# Mutational analysis of a minibinder designed against AP complex subunit sigma

Target, AP complex subunit sigma: MIKAILIFNNHGKPRVSKFYQPYSEDTRQQIIRETFHLVSKRDENVCNFLGGLLIGGSDNKLIYRHYATLYFVFCVDSSESELAILDLMQVFVETLDKCFENVCELDLISHVDKVHNILAEMVMGGMVLETNMNEIVTQIDAQNKLEKSEAGLAGAPAHRDAYIFSN

Starting binder: PSEYERIFARLLKKYPNLYRQFKRNLGPLLANGFEVLKAEEREEDGRKVIEVVFLTDDEIIEAVVTVDGKMRVTIEKLPV

Predicted complex (target, then binder):
């Protein structure tokens, strides 16, 4: 089972945190801190997984990837294949890139609800639901159109954006 | 997330043009990670102003955006 999915920046700031276990808030914060400490200290030449960890009081693994200056981390139990989770993580990253056109930290901050919607298409209760990126993107696009319809008229963008830089 | 990070996320959602301006204009400056030190929406001289302060590896970046869409950016290099 997947226990948690975490995304950090290079400073250790969590941008996305999803827990599939009923951890207390103190335990969640401990997992976030310990996870970043473990993955940020590793040389990028080592393998993308850490096993034998007592995360959340259970024997768990961290499977992680550093992409676009973000750390993507899946905390899983021993029933999950490392290669299967790396493949799932690749689908997740590619889905984010497709939805945001070169995903960056600002996209995660401004659209965290959309990121959680993507995760909900892929994982439910720690169980993998969908691994086909085209199906995931189709569901997300349908969701975006429905939300715009429920919010009223499709908003015409104001083209009067003006900006000036100094310094 | 910190309170300022929540405020910043809410402002980006409330003002889609703000999100686009930050991504387009500050993307390179913020690319290696940042923290939000301050985020607020206030009025100055009857106009709405949005101020966000970022901390990167070695810089403090202040962005001030007025309702008319002008963005002023001030960068301060931190001591090593």
């Amino acid at each position: 089972m997947i226990k948690a999915i975490l995304i950090f920046n290079n400073h250790g700031k969590p941008r996305v945190s999803k827990f599939y276990q009923p951890y207390s808030e103190d335990t969640r914060q401990q997992i976030i801190r310990e996870t970043f400490h473990l993955v940020s200290k590793r040389d990028e030449n080592v393998c993308n997984f850490l096993g034998g960890l007592l995360i959340g009081g259970s024997d768990n693994k961290l499977i992680y990837r550093h992409y676009a200056t973000l750390y993507f981390v899946f905390c899983v139990d021993s029933s999950e294949s490392e290669l299967a989770i790396l493949d799932l993580m690749q689908v997740f990253v590619e889905t984010l890139d497709k939805c945001f056109e070169n995903v960056c930290e600002l996209d995660l901050i401004s659209h965290v609800d959309k990121v959680h919607n993507i995760l909900a298409e892929m994982v439910m209760g720690g169980m993998v639901l969908e691994t086909n990126m085209n199906e995931i993107v189709t569901q997300i696009d349908a969701q975006n159109k429905l939300e715009k319809s429920e919010a009223g008229l499709a908003g015409a963008p104001a083209h009067r954006d003006a900006y000036i830089f100094s310094n | 997330p910190s309170e300022y990070e929540r405020i910043f996320a809410r402002l980006l959602k409330k003002y889609p043009n703000l999100y686009r301006q930050f991504k387009r204009n500050l993307g390179p400056l913020l690319a290696n990670g940042f923290e939000v030190l301050k985020a607020e929406e206030r009025e100055e001289d009857g106009r709405k102003v949005i101020e966000v302060v970022f901390l990167t590896d070695d810089e403090i970046i202040e962005a001030v955006v007025t309702v008319d869409g002008k963005m002023r950016v001030t960068i301060e290099k931190l001591p090593v």

All structures and outcomes described here came from computational prediction, and none was measured in an assay.

## Variant 1: F8M, N25S, E35K

In the starting binder, the initial reference, Phe8 packed against target Leu106 and Ile109, Glu35 formed a salt bridge with target Lys13, and Asn25 had no stable contact. The predicted verdict was a large loss. No reliable pose emerged. A flexible methionine may replace the ring poorly, and Lys35 would face a like charge, but the effects could not be separated.

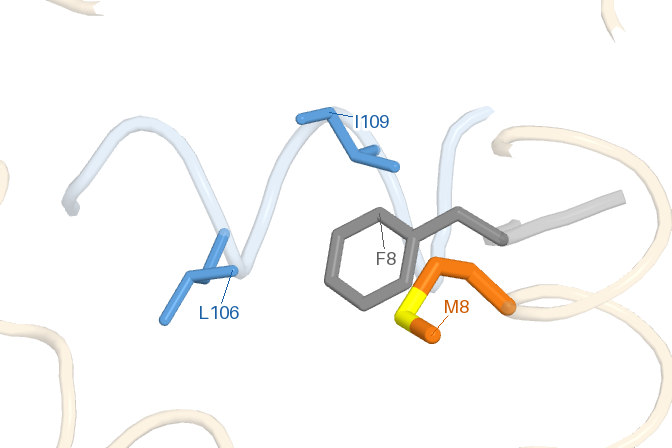
F8M, overlaid on the earlier pose, is shown with target Leu106 and Ile109 (old side chain gray, new orange, target residues blue). In every panel, a dashed line is a polar contact in that particular model; only those that persist from model to model count as bonds in the text.

## Variant 2: E5H, R72Q

Glu5, in the binder's first helix, formed a salt bridge with target Arg15, while Arg72 made no lasting contact. Predicted binding worsened greatly. The complex could not be modelled with confidence. Histidine lacks the negative charge that complements arginine, a plausible cause, although R72Q may have contributed.

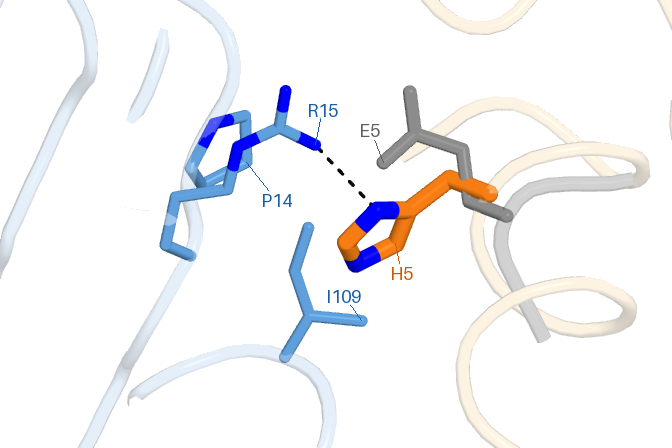
E5H is shown with target Pro14, Arg15 and Ile109.

## Variant 3: F34Y, K70W

Binder loop residue Phe34 packed against target Glu105, Leu106 and Ile109, and its backbone hydrogen-bonded to target Asn9 and Arg15. Lys70 had no stable contact. The variant was predicted to be strongly detrimental. Its pose was uncertain. The tyrosine hydroxyl may be hard to accommodate in this partly nonpolar site, though the tryptophan could also have mattered.

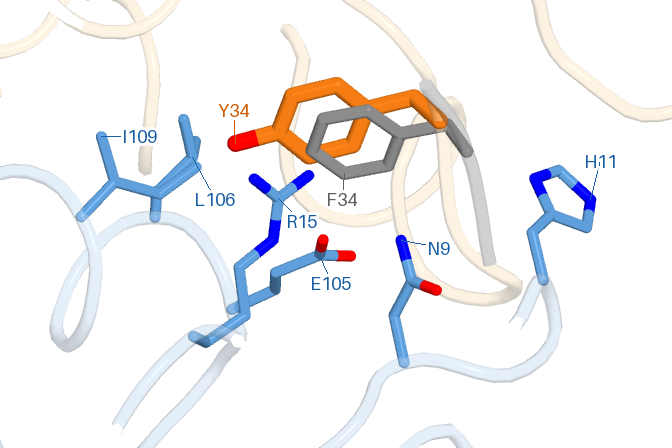
F34Y is shown with target Asn9, His11, Arg15, Glu105, Leu106 and Ile109.

## Variant 4: Y4D, R24K, T66V

Binder Tyr4 and Arg24, both helical, and Thr66, in the third strand, all lacked steady target contacts. The computed verdict was a gain, and this variant became the reference. The new residues were equally detached, so contacts did not explain the result. Valine suits strands and aspartate suits the start of a helix, so the fold may have benefited.

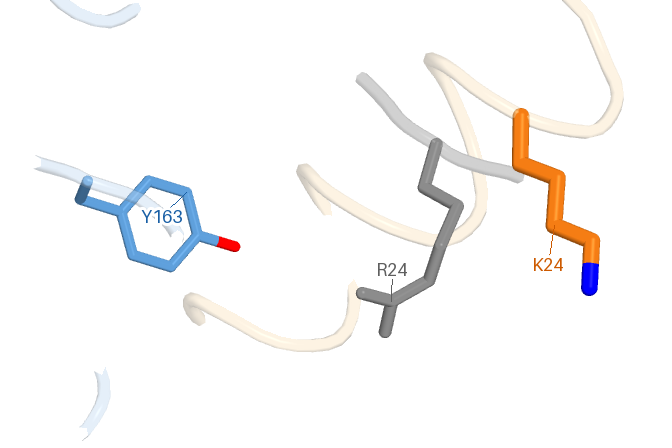
R24K is shown with target Tyr163.

## Variant 5: G33A

Gly33, in the binder loop after the second helix, only grazed target Asn9, His11 and Glu105. Modelled binding with G33A worsened. Alanine packed against target Asn9, Asn10 and His11, but the backbone hydrogen bond from binder Ala31 to target Thr69 disappeared. The added methyl group probably displaced a closely fitted loop, costing more than the extra packing returned.

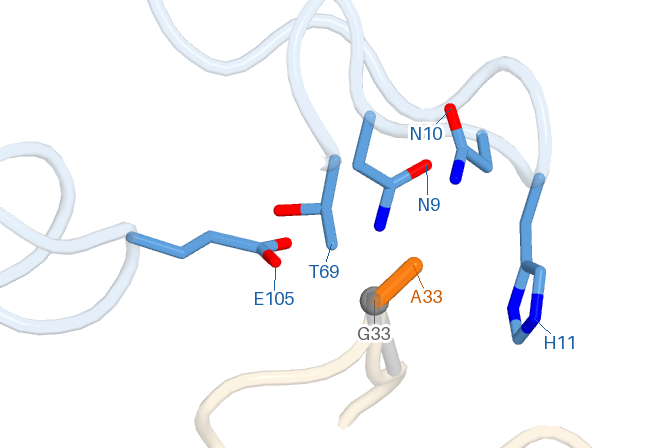
G33A is shown with target Asn9, Asn10, His11, Thr69 and Glu105.

## Variant 6: R6E, E43V

Neither Arg6, in the binder's first helix, nor Glu43, in its first strand, consistently touched the target. The pair was predicted to be beneficial and was carried into the reference. The replacements made no stable contacts either. Any benefit was presumably indirect, perhaps through valine's strand preference or a better charge distribution along the helix.

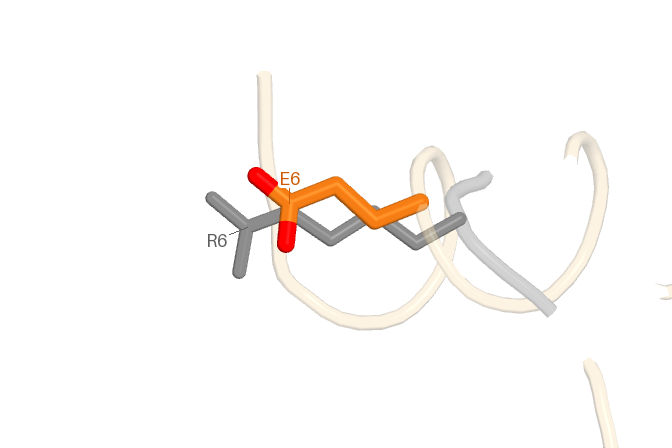
R6E is shown, with no target residue close enough to be drawn.

## Variant 7: E5L, Y19G, L55S

Binder Glu5 paired with target Arg15, and Leu55 brushed target His11. Tyr19, in the second helix, hydrogen-bonded to target Asp107 and packed against Ser110 and His111. The prediction was a large loss. No dependable pose was found. Leucine cannot form the salt bridge, glycine removes the ring and tends to destabilize helices, and serine may weaken the sheet's packing. Any of these could have been responsible.

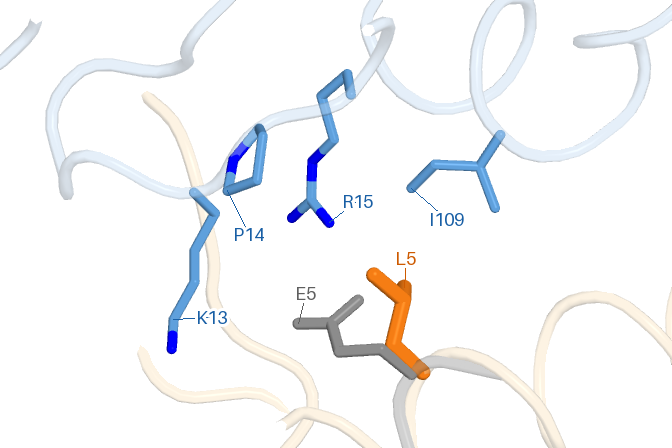
E5L, overlaid on the earlier pose, is shown with target Lys13, Pro14, Arg15 and Ile109.

## Variant 8: A9L, K13I

In the binder's first helix, Ala9 lightly touched target Ile109, and Lys13 lightly touched target Asp113. Computed binding worsened sharply. Leu9 packed against Ile109, Ile13 had no steady contact, and binder Glu35 lost its hydrogen bond and packing with target His11. Extra bulk at position 9 may have nudged the binder out of place, although losing a lysine near an aspartate could also have hurt.

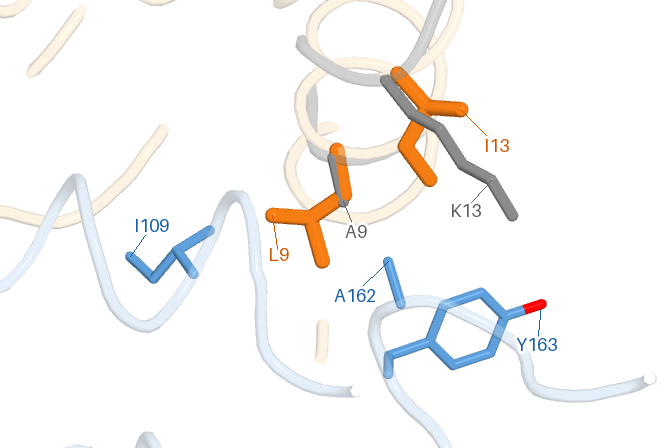
K13I and A9L are shown with target Ile109, Ala162 and Tyr163, the old binder overlaid on the new pose.

## Variant 9: Y19R, F22L

Binder Tyr19 lay against target Ser110 and His111 while hydrogen-bonding to Asp107, and Phe22, one turn further along, grazed target Leu106. The variant was judged strongly detrimental to predicted binding. It yielded no trustworthy pose. Arginine could in principle pair with Asp107 but may not replace the ring's packing, and the smaller Leu22 may have loosened the binder's core.

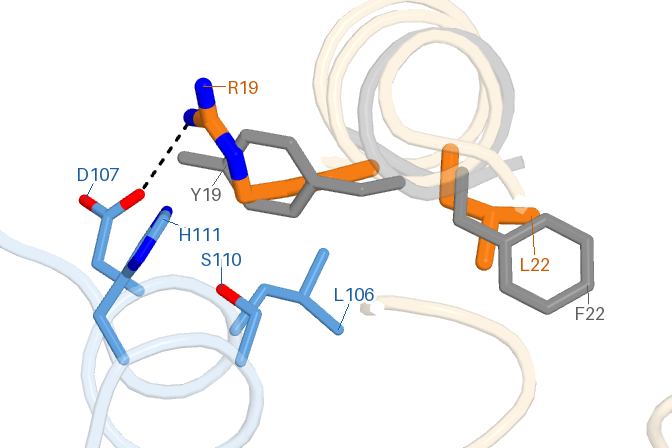
Y19R and F22L are shown with target Leu106, Asp107, Ser110 and His111.

## Variant 10: K23Y, L30M, E35L

Binder Lys23 formed a salt bridge with target Asp107, and Leu30 skimmed target Glu105 and Leu106. Glu35 packed against target His11 and Lys13, hydrogen-bonding to the former and pairing with the latter. The computed verdict was a large loss. The binder could not be placed reliably. Removing two charge pairs at once seemed a likelier cause than the conservative L30M, though none of the mutations was isolated.

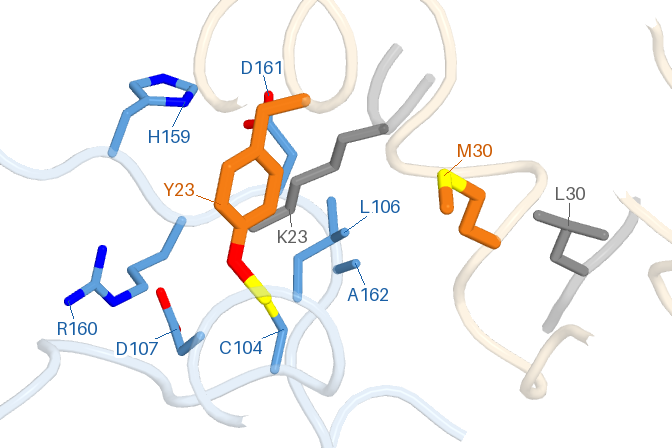
K23Y and L30M are shown with target Cys104, Leu106, Asp107 and His159 to Ala162.

## Variant 11: K23V, F34Y

Binder Lys23 paired with target Asp107, while Phe34 packed against target Glu105 and Ile109 and made backbone hydrogen bonds to Asn9 and Arg15. Expected binding worsened greatly. The pose was again unresolved. Valine is uncharged and a poor helix former, and Tyr34 adds a polar group at a closely packed site, so either could account for the result.

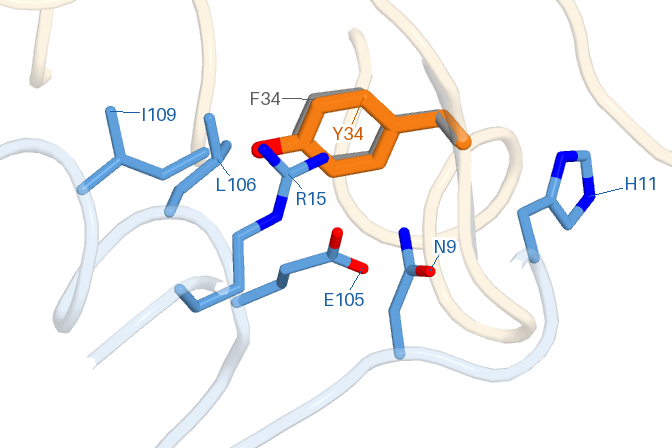
F34Y, overlaid on the earlier pose, is shown with target Asn9, His11, Arg15, Glu105, Leu106 and Ile109.

## Variant 12: D4Y, Y19R, F22Y

Binder Asp4, here restored to tyrosine, had no stable contact. Tyr19 engaged target Asp107, Ser110 and His111, and Phe22 brushed target Leu106. The combination was predicted to be highly detrimental. No convincing pose resulted. Sharing Y19R with variant 9 pointed toward a need for the tyrosine ring, but position 22 changed both times.

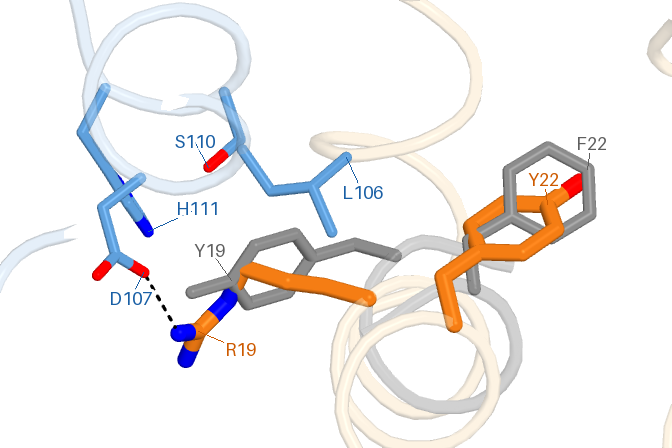
Y19R and F22Y are shown with target Leu106, Asp107, Ser110 and His111.

## Variant 13: S2D

Ser2, at the start of the binder's first helix, had no persistent target contact. The predicted verdict was a gain, and S2D joined the reference. Asp2 made slight contact with target Lys13. Weak attraction to that lysine, or a favorable interaction with the helix dipole, may explain the improvement.

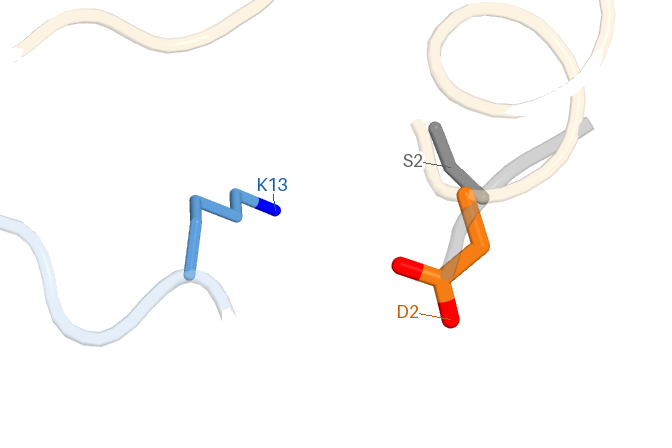
S2D is shown with target Lys13.

## Variant 14: A9N

Binder Ala9 sat at the edge of contact with target Ile109. Predicted binding with A9N worsened. Asn9 packed against Ile109, but binder Phe8 ceased to do so. Binder Glu5 and Phe34 gained packing against target Lys13 and Arg15, respectively. As with leucine, a larger side chain here appeared to disturb the fit, in this case trading an aromatic contact for a polar group against a hydrophobic surface.

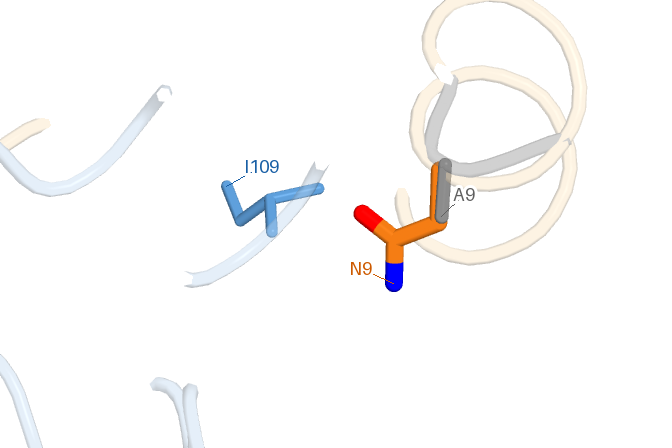
A9N is shown with target Ile109, the old binder overlaid on the new pose.

## Variant 15: F8V, F34Y, E35K

Binder Phe8 covered target Leu106 and Ile109, Phe34 packed against target Glu105 and Ile109, and Glu35 engaged target His11 and Lys13. The modelled effect was strongly detrimental. The pose shifted: Val8 only grazed Ile109, Tyr34 retained Glu105 packing but lost its backbone hydrogen bonds, and Lys35 had no steady contact.

Binder Tyr19 also left target Leu106, and binder Asp57 lost its hydrogen bond to target His11. Binder Glu5 gained a salt bridge with target Lys13, and binder Lys23 gained contacts with target Asn102 and Asp107. These evidently did not offset reduced hydrophobic packing and a reversed charge.

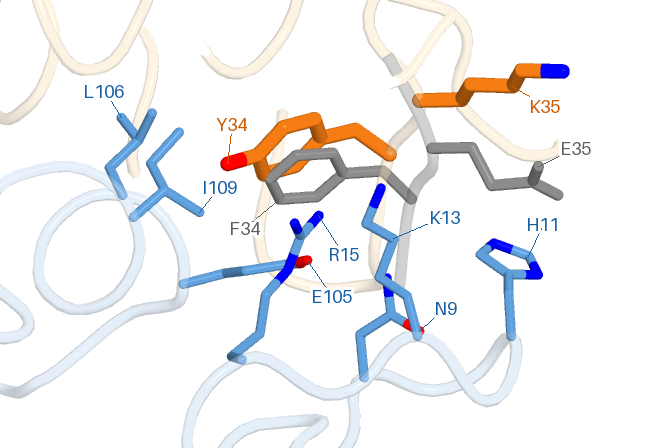
F34Y and E35K are shown with target Asn9, His11, Lys13, Arg15, Glu105, Leu106 and Ile109.

## Variant 16: F22W

Phe22, in the binder's second helix, made marginal contact with target Leu106. The computed verdict was a loss. Tryptophan still only grazed Leu106, while binder Tyr19 stopped packing against it and binder Lys23 gained packing against target Cys104 and Asp107. The larger ring probably repositioned its neighbors without adding useful surface of its own.

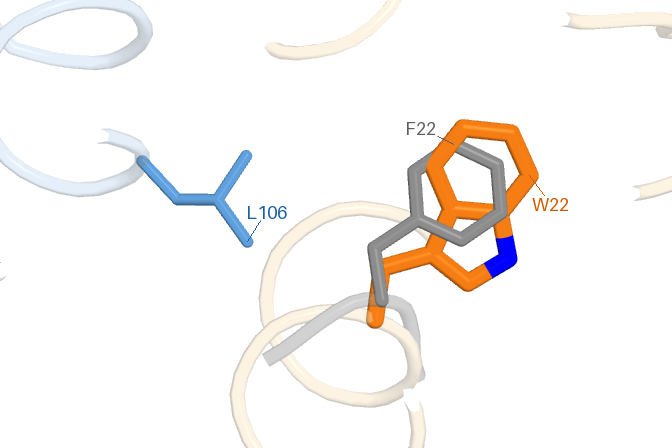
F22W is shown with target Leu106.

## Variant 17: F34A

Binder Phe34 combined packing against target Glu105 and Ile109 with backbone hydrogen bonds to target Asn9 and Arg15. Modelled binding with F34A worsened greatly. Alanine kept only faint contacts and lost both hydrogen bonds. Binder Glu35 also lost its hydrogen bond to target His11 and its packing and salt bridge with target Lys13, although binder Lys23 gained packing against target Asp107. This single mutation suggested that the phenyl ring holds the surrounding loop in place for its polar contacts.

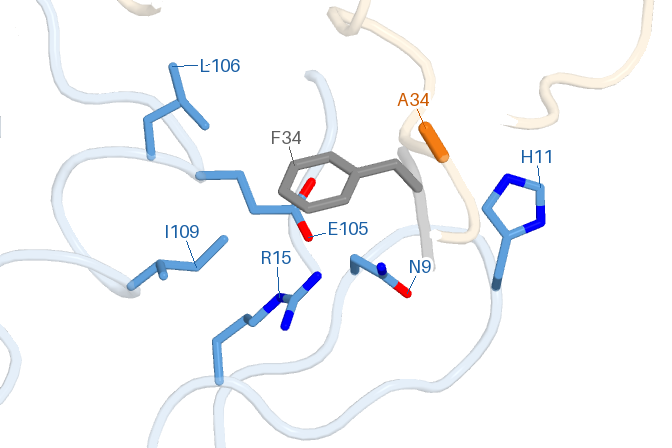
F34A is shown with target Asn9, His11, Arg15, Glu105, Leu106 and Ile109.

## Variant 18: L30Q, E35R

Binder Leu30 lightly touched target Glu105 and Leu106, and Glu35 bonded to target His11 and Lys13. The pair was predicted to be strongly detrimental. Gln30 packed against target Cys104, Arg35 kept only packing against His11, and binder Glu5 gained contact with target Lys13. Binder Ala31 and Asn32 lost their backbone hydrogen bonds to target Thr69 and Asn10. Charge reversal, a polar residue at position 30, or both may have unseated the loop.

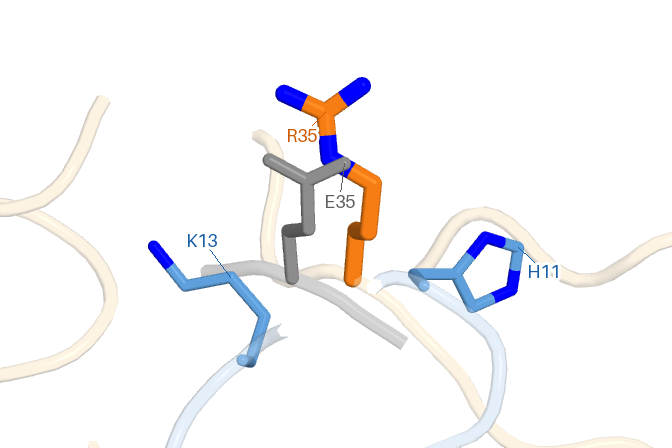
E35R is shown with target His11 and Lys13.

## Final design and interface preferences

The best design was variant 13, which carried S2D, Y4D, R6E, R24K, E43V and T66V. It had a confidently modelled interface and was predicted to bind far better than the starting binder.

Final binder: PDEDEEIFARLLKKYPNLYRQFKKNLGPLLANGFEVLKAEERVEDGRKVIEVVFLTDDEIIEAVVVVDGKMRVTIEKLPV

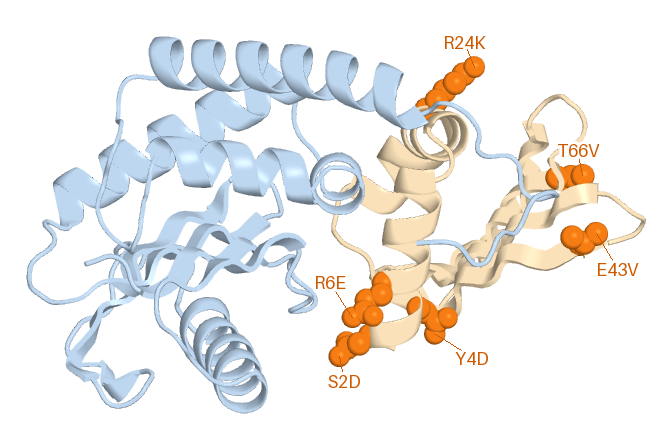
The whole final complex is shown with the target pale blue, the binder pale orange and side chains that differ from the start as orange spheres.

The predictions favored keeping the original interface residues, since all retained mutations lay at positions with little or no target contact. Binder Phe34 had the clearest support as an anchor, packing against target Glu105 and Ile109 within a stretch whose backbone bonded to target Asn9, Asn10, Arg15 and Thr69. Binder Phe8, Leu12 and Tyr19 supplied large hydrophobic or aromatic side chains to the target surface spanning Leu106, Ile109, Ser110 and His111.

Around this patch, the models favored complementary charges: binder Glu5 opposite target Arg15, Glu35 opposite target Lys13 and His11, and Lys23 opposite target Asp107, which also hydrogen-bonded to binder Tyr19. Evidence for these residues and for Phe8 came only from combined mutations. Binder Leu12 and Asp57, which bonded to target His11, were never varied.

The predictions disfavored enlarging binder Gly33, Ala9 or Phe22, even when this added contacts, and disfavored truncating Phe34. Every variant that removed one of the three salt bridges by mutation, replaced Phe8 or Tyr19, or placed tyrosine at position 34 was also predicted to bind far worse.